# Mutating a minibinder against a Ralstonia mannitolilytica acetyltransferase

The target is a predicted acetyltransferase from Ralstonia mannitolilytica.

Target sequence: MVLGAYDGAGIAGMVGFKAQTGARHAQKGFVGGYVAPRARGRGVGRALMDGIVAAATGRVEQLTLSVVRTNAAALALYAQCGFTAYGLEPRALKSAQGYADEVRMVRFLPV

Starting binder, the first parent sequence: MKFFKGNMFYIPAEDMLIIQIEDKDKKITEEEIKKIVENFKKEYPNAKIKYYRQGDNWVIKLRL

This is the structural model for those sequences.
């Protein structure tokens, strides 16, 4: 499922979650999202994340996500949304500019 | 700033991405959907994009 934010210029942000496949994993949801640069610093990311957490409550038992280690703004946002870091994946992403590490974060939800 | 709820899914056999945007209360105009579609055109510049209303939803289809 997806939540989005929009204005006169179109999409300002989108966040979704997907329950993991397989009977032993289905209690977990993976979160992905994006906030447009023009909408950053306006509370859009927090509003969408709060909405995703609310929508996932009662449907999955935990949410997980990955954040590029150097993305301080996203790390701070997810911490404010109740996510806790539990791991680091070194060299998680490869591009022409080299490697990036990712932080793994989790939030447990009321059942 | 306005918000929507929806779903997004991919059909591998057709290489097609579908976004469904819930709009039971008819709060989302076609002009606003066009702006949303323009954002998707920037992200997928070679995609064929259709959008239309289906029941209580807006539907956006991207053939990638």

Every structure and outcome here is a computed prediction, and none rests on a binding measurement.

## Variant 1: F40K

Binder F40, in helix 1, only grazes target M14, and the mutation replaces its ring with a lysine. Predicted affinity for the target falls sharply relative to the parent sequence, which is kept. The variant has no reliable bound position. So light a contact hardly explains the loss, but a charge here may disturb the hydrophobic packing of the helix.

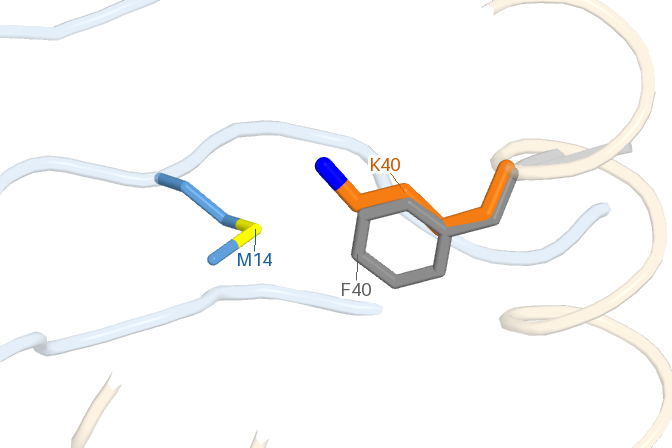
F40K overlaid on the parent pose near target M14, with the old side chain gray, the new one orange and the target blue. The close-ups each come from a single predicted structure, whose polar contacts are dashed; only those that persist from model to model count as bonds in the text.

## Variant 2: F4V

Binder F4, in strand 1, forms a backbone hydrogen bond with target G4 and rests against target G4, Y6, I11 and M14. The modelled interface for F4V is far worse than that of the parent sequence, so F4 stays. No dependable complex emerges. Valine suits a strand, but it is probably too small to fill the space of the ring.

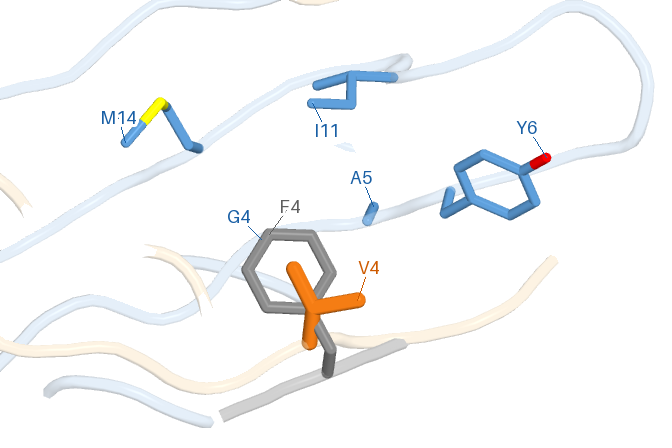
F4V beside target G4, Y6, I11 and M14.

## Variant 3: N39D

Binder N39, in helix 1, touches target G10 and I11 and hydrogen bonds to the I11 backbone. The binder bearing N39D is predicted to engage the target less tightly than the parent sequence does, and is set aside. D39 keeps both interactions with target I11 but loses G10, while binder F40 replaces F4 against I11. A negative charge may be costly beside this largely nonpolar patch.

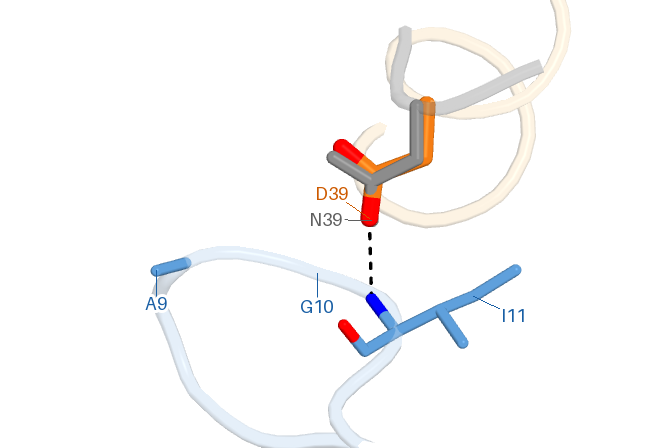
N39D beside target A9, G10 and I11.

## Variant 4: F3Y and N39L

Binder F3, in strand 1, lies against target A5 and the helix residues A47 and L48. Binder N39 meets the target loop at G10 and I11. The F3Y/N39L variant is computed to be a much weaker binder than the parent sequence, and neither mutation is kept. Its placement is uncertain. Burying a tyrosine hydroxyl among nonpolar side chains could be responsible, but leucine also removes a hydrogen-bonding group, and the effects cannot be separated.

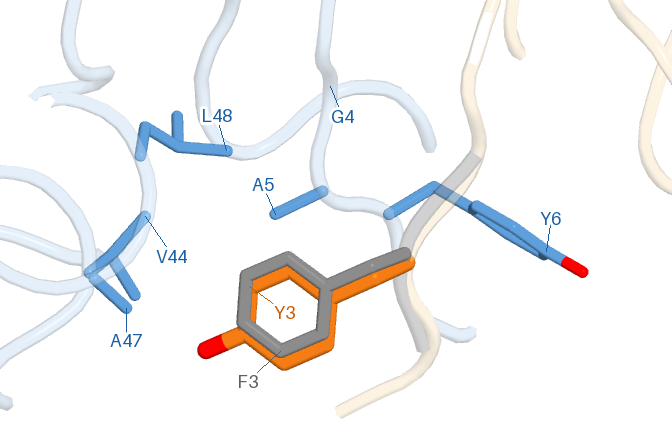
F3Y beside target A5, V44, A47 and L48.

## Variant 5: F4S

Serine replaces the strand 1 ring that spans target G4, Y6, I11 and M14. Expected affinity drops steeply relative to the parent sequence, which stands. The binder finds no convincing position on the target. As with valine, the backbone could still hydrogen bond, so the missing hydrophobic bulk is the likely cause.

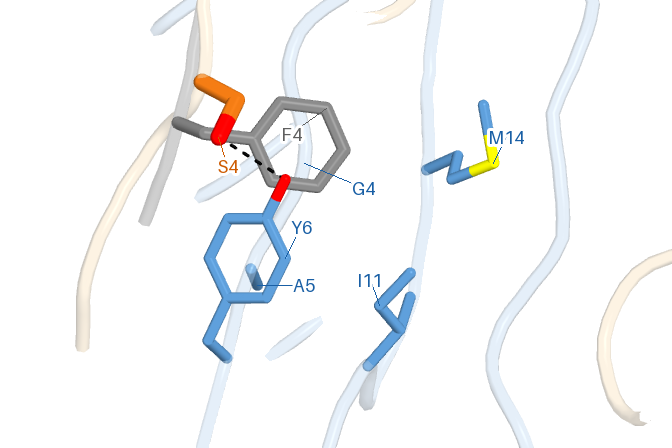
F4S with target G4, Y6, I11 and M14.

## Variant 6: E43W

Binder E43, in helix 1, has no lasting contact with the target. The predicted interface for E43W is better than that of the parent sequence, and this variant becomes the parent. W43 reaches target I11 and Y34, and binder F40 takes over from F4 against I11. The large indole probably covers nonpolar surface that glutamate leaves unused.

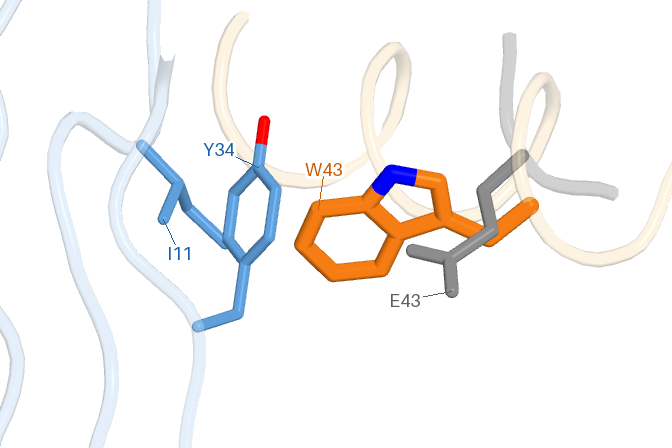
E43W beside target I11 and Y34.

## Variant 7: G6A and N39V

Binder G6, in strand 1, pairs with the backbone of target V2, while binder N39 touches target I11 and hydrogen bonds to its backbone. With G6A and N39V, the binder is expected to hold the target far less tightly than the parent sequence does, and the pair is dropped. No trustworthy complex forms, so contacts cannot explain the loss or assign it to either mutation.

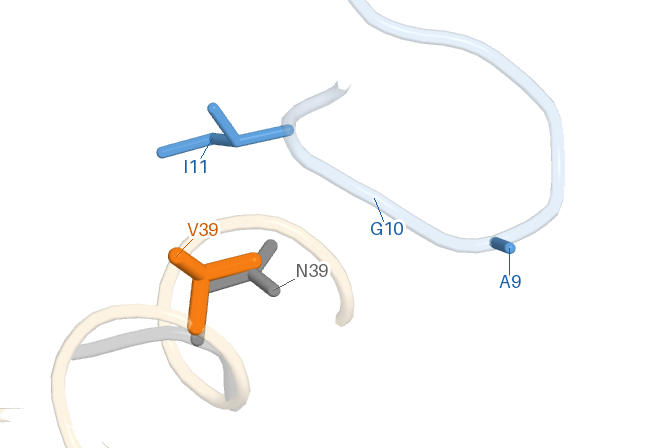
N39V overlaid on the parent pose near target A9, G10 and I11.

## Variant 8: F4Y and F40V

Binder F4 now contacts target G4 and Y6, and binder F40 contacts target I11 and M14. The F4Y/F40V variant is a far weaker predicted binder than the parent sequence, so both phenylalanines stay. Its bound arrangement is unresolved. An added hydroxyl at position 4, a cavity at position 40, or both may upset the hydrophobic packing.

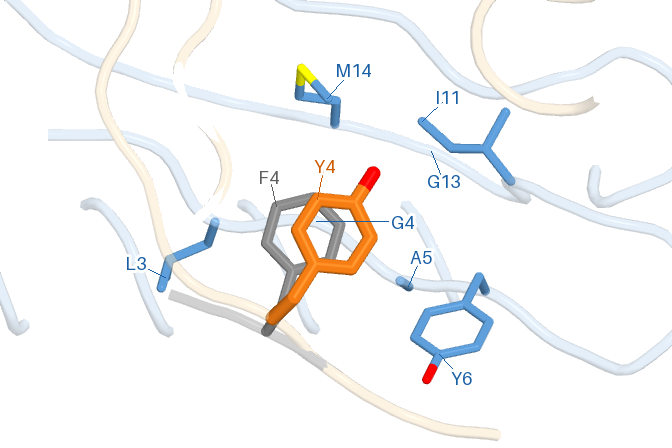
F4Y among target G4, Y6, I11 and M14.

## Variant 9: I28F and E32M

Binder I28, in a loop, and E32, in helix 1, both lean on target Y6. For I28F with E32M, computed affinity falls far below that of the parent sequence, which is retained. The binder cannot be placed reliably. Both new side chains could in principle suit a tyrosine ring, and the contacts offer no explanation.

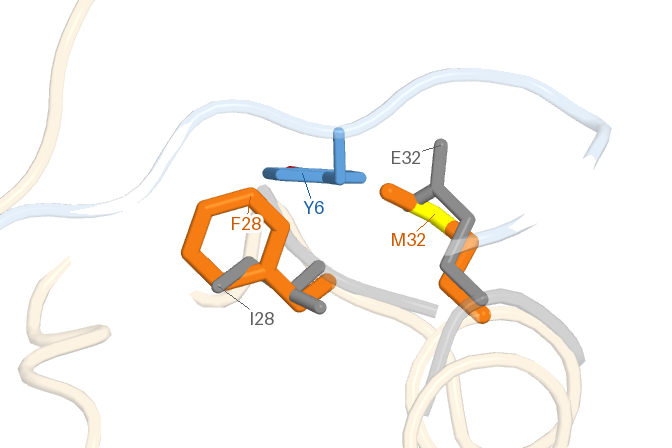
I28F and E32M overlaid on the parent pose near target Y6.

## Variant 10: E32M and N39V

Both mutations fall in helix 1, where E32 touches target Y6 and N39 contacts and hydrogen bonds to target I11. The modelled interface for the pair is better than that of the parent sequence, and both join E43W in the new parent.

M32 contacts target Y6 and I11, and V39 sits against target M14 and Y34. Binder M8 gains target M1 and V2, and binder Y10 gains target K18. Meanwhile, binder I36 leaves target Y6, and F40 and W43 leave target I11. This suggests that the binder settles into a shifted position, trading a hydrogen bond for nonpolar contact. Each mutation has already appeared in an unfavorable pair, so the combination seems to matter.

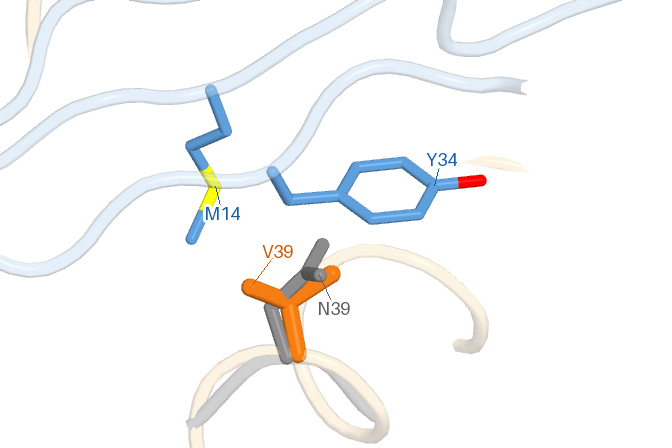
N39V near target M14 and Y34, with the earlier binder overlaid on the new pose.

## Variant 11: K2W and M32L

Binder K2, in strand 1, lies against target Y6 and pairs with its backbone, and binder M32 touches target Y6 and I11. The binder bearing K2W and M32L is predicted to engage the target much less tightly than the parent sequence does, and is discarded.

W2 keeps the old interactions and adds target D7, L32 adds target G10, and binder K35 hydrogen bonds to the backbone of target A9. However, binder M1 and K27 lose target Y6, and binder Y10 loses target K18. The new contacts may come at the expense of the wider fit, though neither mutation can be singled out.

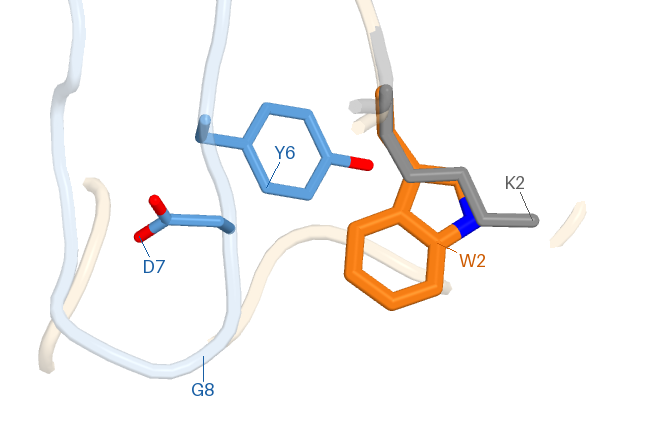
K2W beside target Y6, D7 and G8.

## Variant 12: G6A and I28F

Binder G6 makes a backbone hydrogen bond with target V2, and binder I28 now only brushes target Y6. The G6A/I28F variant is a stronger predicted binder than the parent sequence, and both mutations are carried forward.

A6 keeps the backbone bond, F28 rests on target Y6, and binder W43 gains a hydrogen bond to the backbone of target G33. Binder F4 loses target M14, and binder K27 loses target Y6. Contact between aromatic rings and a less flexible strand may both help, but their shares are unknown. The earlier losses with these mutations involve other partners and another parent, which again points to context.

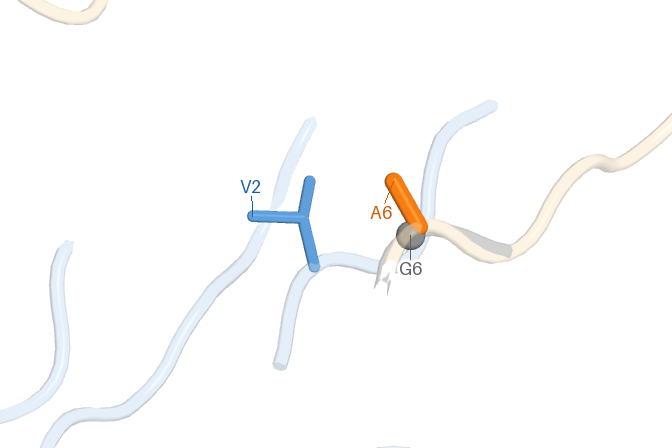
G6A beside target V2.

## Variant 13: K5R and I36R

Binder K5, in strand 1, lies along target M1 and L3, and I36, in helix 1, contacts target I11 and M14. With arginine at both positions, predicted affinity falls sharply relative to the parent sequence, which is unchanged. No credible bound position appears. K5R preserves charge while I36R brings one into a hydrophobic patch, making I36R the likelier, though unproven, cause.

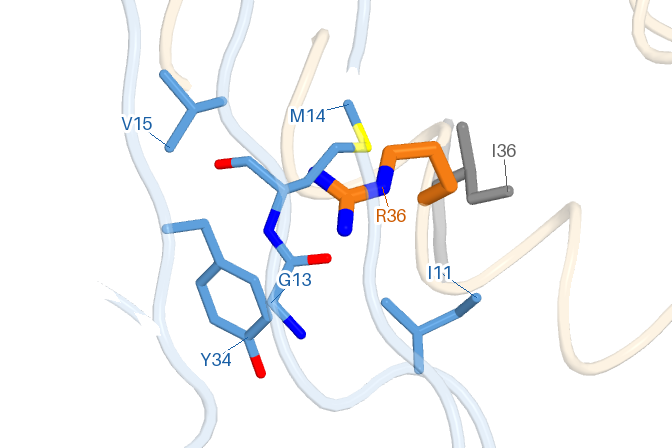
I36R overlaid on the parent pose near target I11, M14 and Y34.

## Variant 14: F4N and K27Y

Binder F4 contacts target G4 and Y6, while the loop residue K27 only skims that tyrosine. The computed interface for F4N with K27Y is far worse than that of the parent sequence, and neither is adopted. The complex is too uncertain to show new contacts. A small polar residue at position 4 fits the loss seen with serine, although K27Y may contribute.

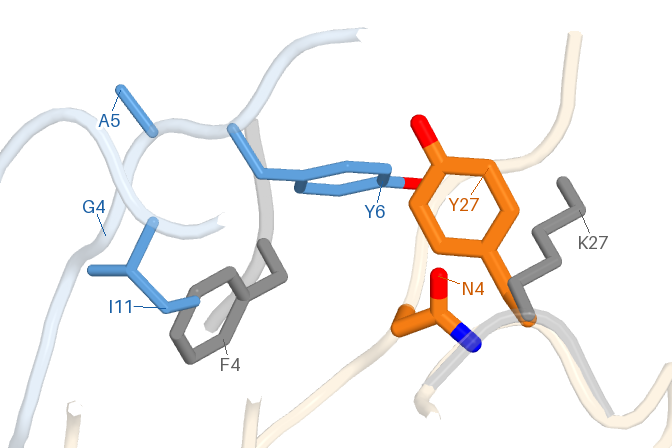
F4N and K27Y overlaid on the parent pose near target G4, Y6 and I11.

## Variant 15: F4L and F28I

The binder's F4 and F28 both meet target Y6, and F4 also pairs with target G4. With F4L and the reversion F28I, the binder is modelled as engaging far less tightly than the parent sequence does, so both rings stay. It has no well-defined placement. Both replacements are hydrophobic, which suggests that size or aromatic shape matters at one or both sites.

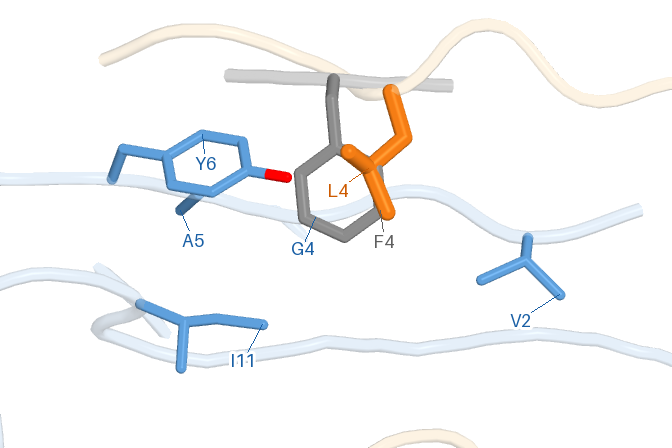
F4L beside target V2, G4, Y6 and I11.

## Variant 16: W43N

Binder W43 now covers target M14, V15, G16, G32 and G33 and hydrogen bonds to the G33 backbone. The W43N variant is expected to be a much weaker binder than the parent sequence, and tryptophan is retained. No reliable complex is found. Target glycines probably leave a flat surface suited to an indole, which asparagine is too small to cover even though it can donate a hydrogen bond.

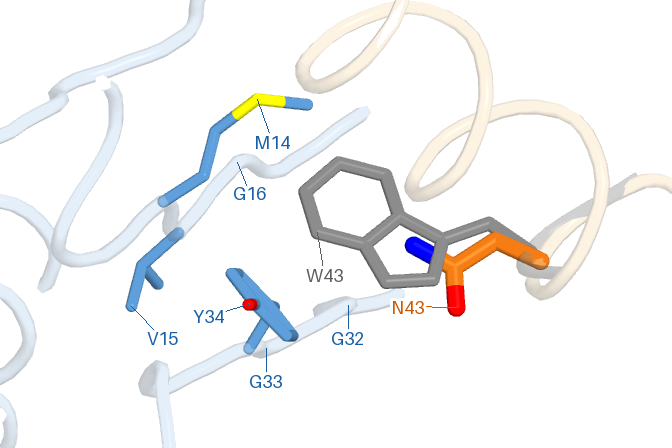
W43N overlaid on the parent pose near target M14, V15, G16, G32 and G33.

## Variant 17: A6L and F28Y

Binder A6 pairs with the backbone of target V2, and binder F28 sits against target Y6. For A6L with F28Y, modelled affinity drops far below that of the parent sequence, which stays in place. The binding geometry is unclear. Leucine may crowd the paired strands, or the new hydroxyl may fit poorly near target Y6.

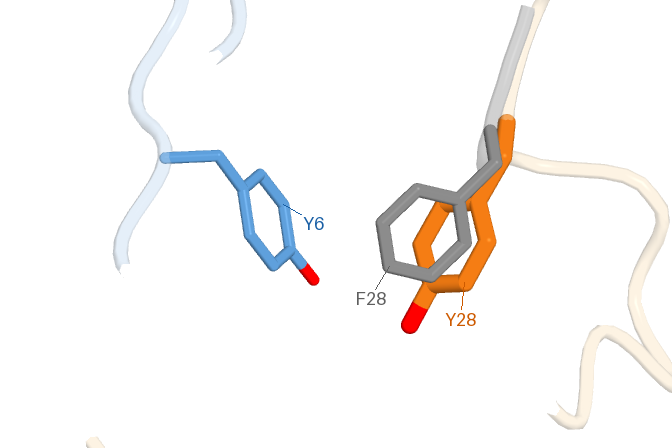
F28Y overlaid on the parent pose near target Y6.

## Variant 18: F3E and F4Y

In strand 1, binder F3 contacts target A5, A47 and L48, and F4 contacts target G4 and Y6. The predicted interface for F3E with F4Y is much worse than that of the parent sequence, and the pair is rejected. No dependable placement emerges. Glutamate would put a charge against nonpolar side chains, a plausible penalty, but the tyrosine could also be at fault.

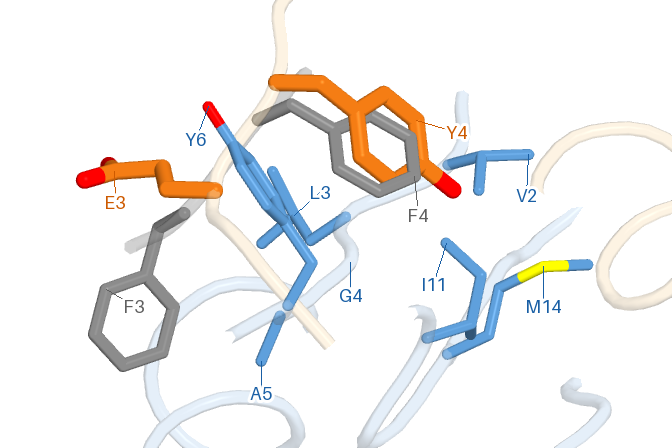
F3E and F4Y overlaid on the parent pose near target G4, A5, Y6 and M14.

## The resulting design

The best design is variant 12, which carries G6A, I28F, E32M, N39V and E43W. It is predicted to bind far better than the starting binder, and its interface is modelled with confidence.

Final sequence: MKFFKANMFYIPAEDMLIIQIEDKDKKFTEEMIKKIVEVFKKWYPNAKIKYYRQGDNWVIKLRL

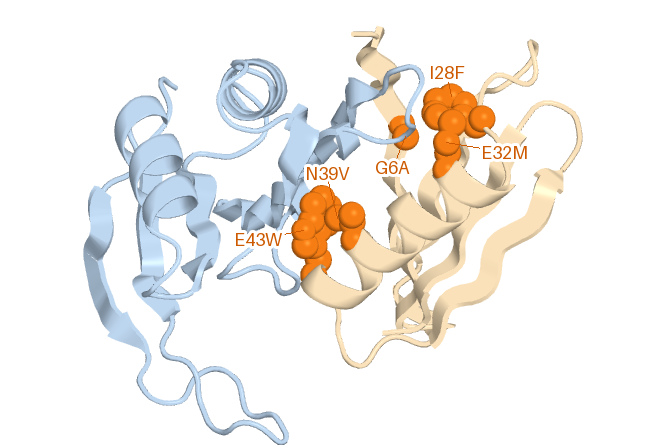
The whole final complex, with the target pale blue, the binder pale orange and the side chains changed from the start as orange spheres.

## What this target wants from a binder

The predictions favor a binder strand whose positions 2, 4 and 6 pair with the backbone of target Y6, G4 and V2. Phenylalanine is clearly preferred at position 4, where every variant with a replacement fares far worse. They also favor phenylalanine at position 3, against target A5, A47 and L48, and a small residue at position 6, although that evidence comes only from paired mutations.

Beside the strand, the favored surface is hydrophobic. Binder F28 and M32 meet target Y6, and binder I36, V39 and F40 gather around target M14. Tryptophan at position 43, lying over target G16, G32 and G33, is the best-supported addition, since both its introduction and its removal are tested alone.

The predictions argue against shrinking F4 or W43 and against introducing charge on this face, as with N39D and F40K, and possibly at positions 3 and 36. Extra contacts alone do not ensure better predicted binding. Mutations at positions 6, 28, 32 and 39 are best judged together, because the same substitutions appear in both favorable and unfavorable pairs.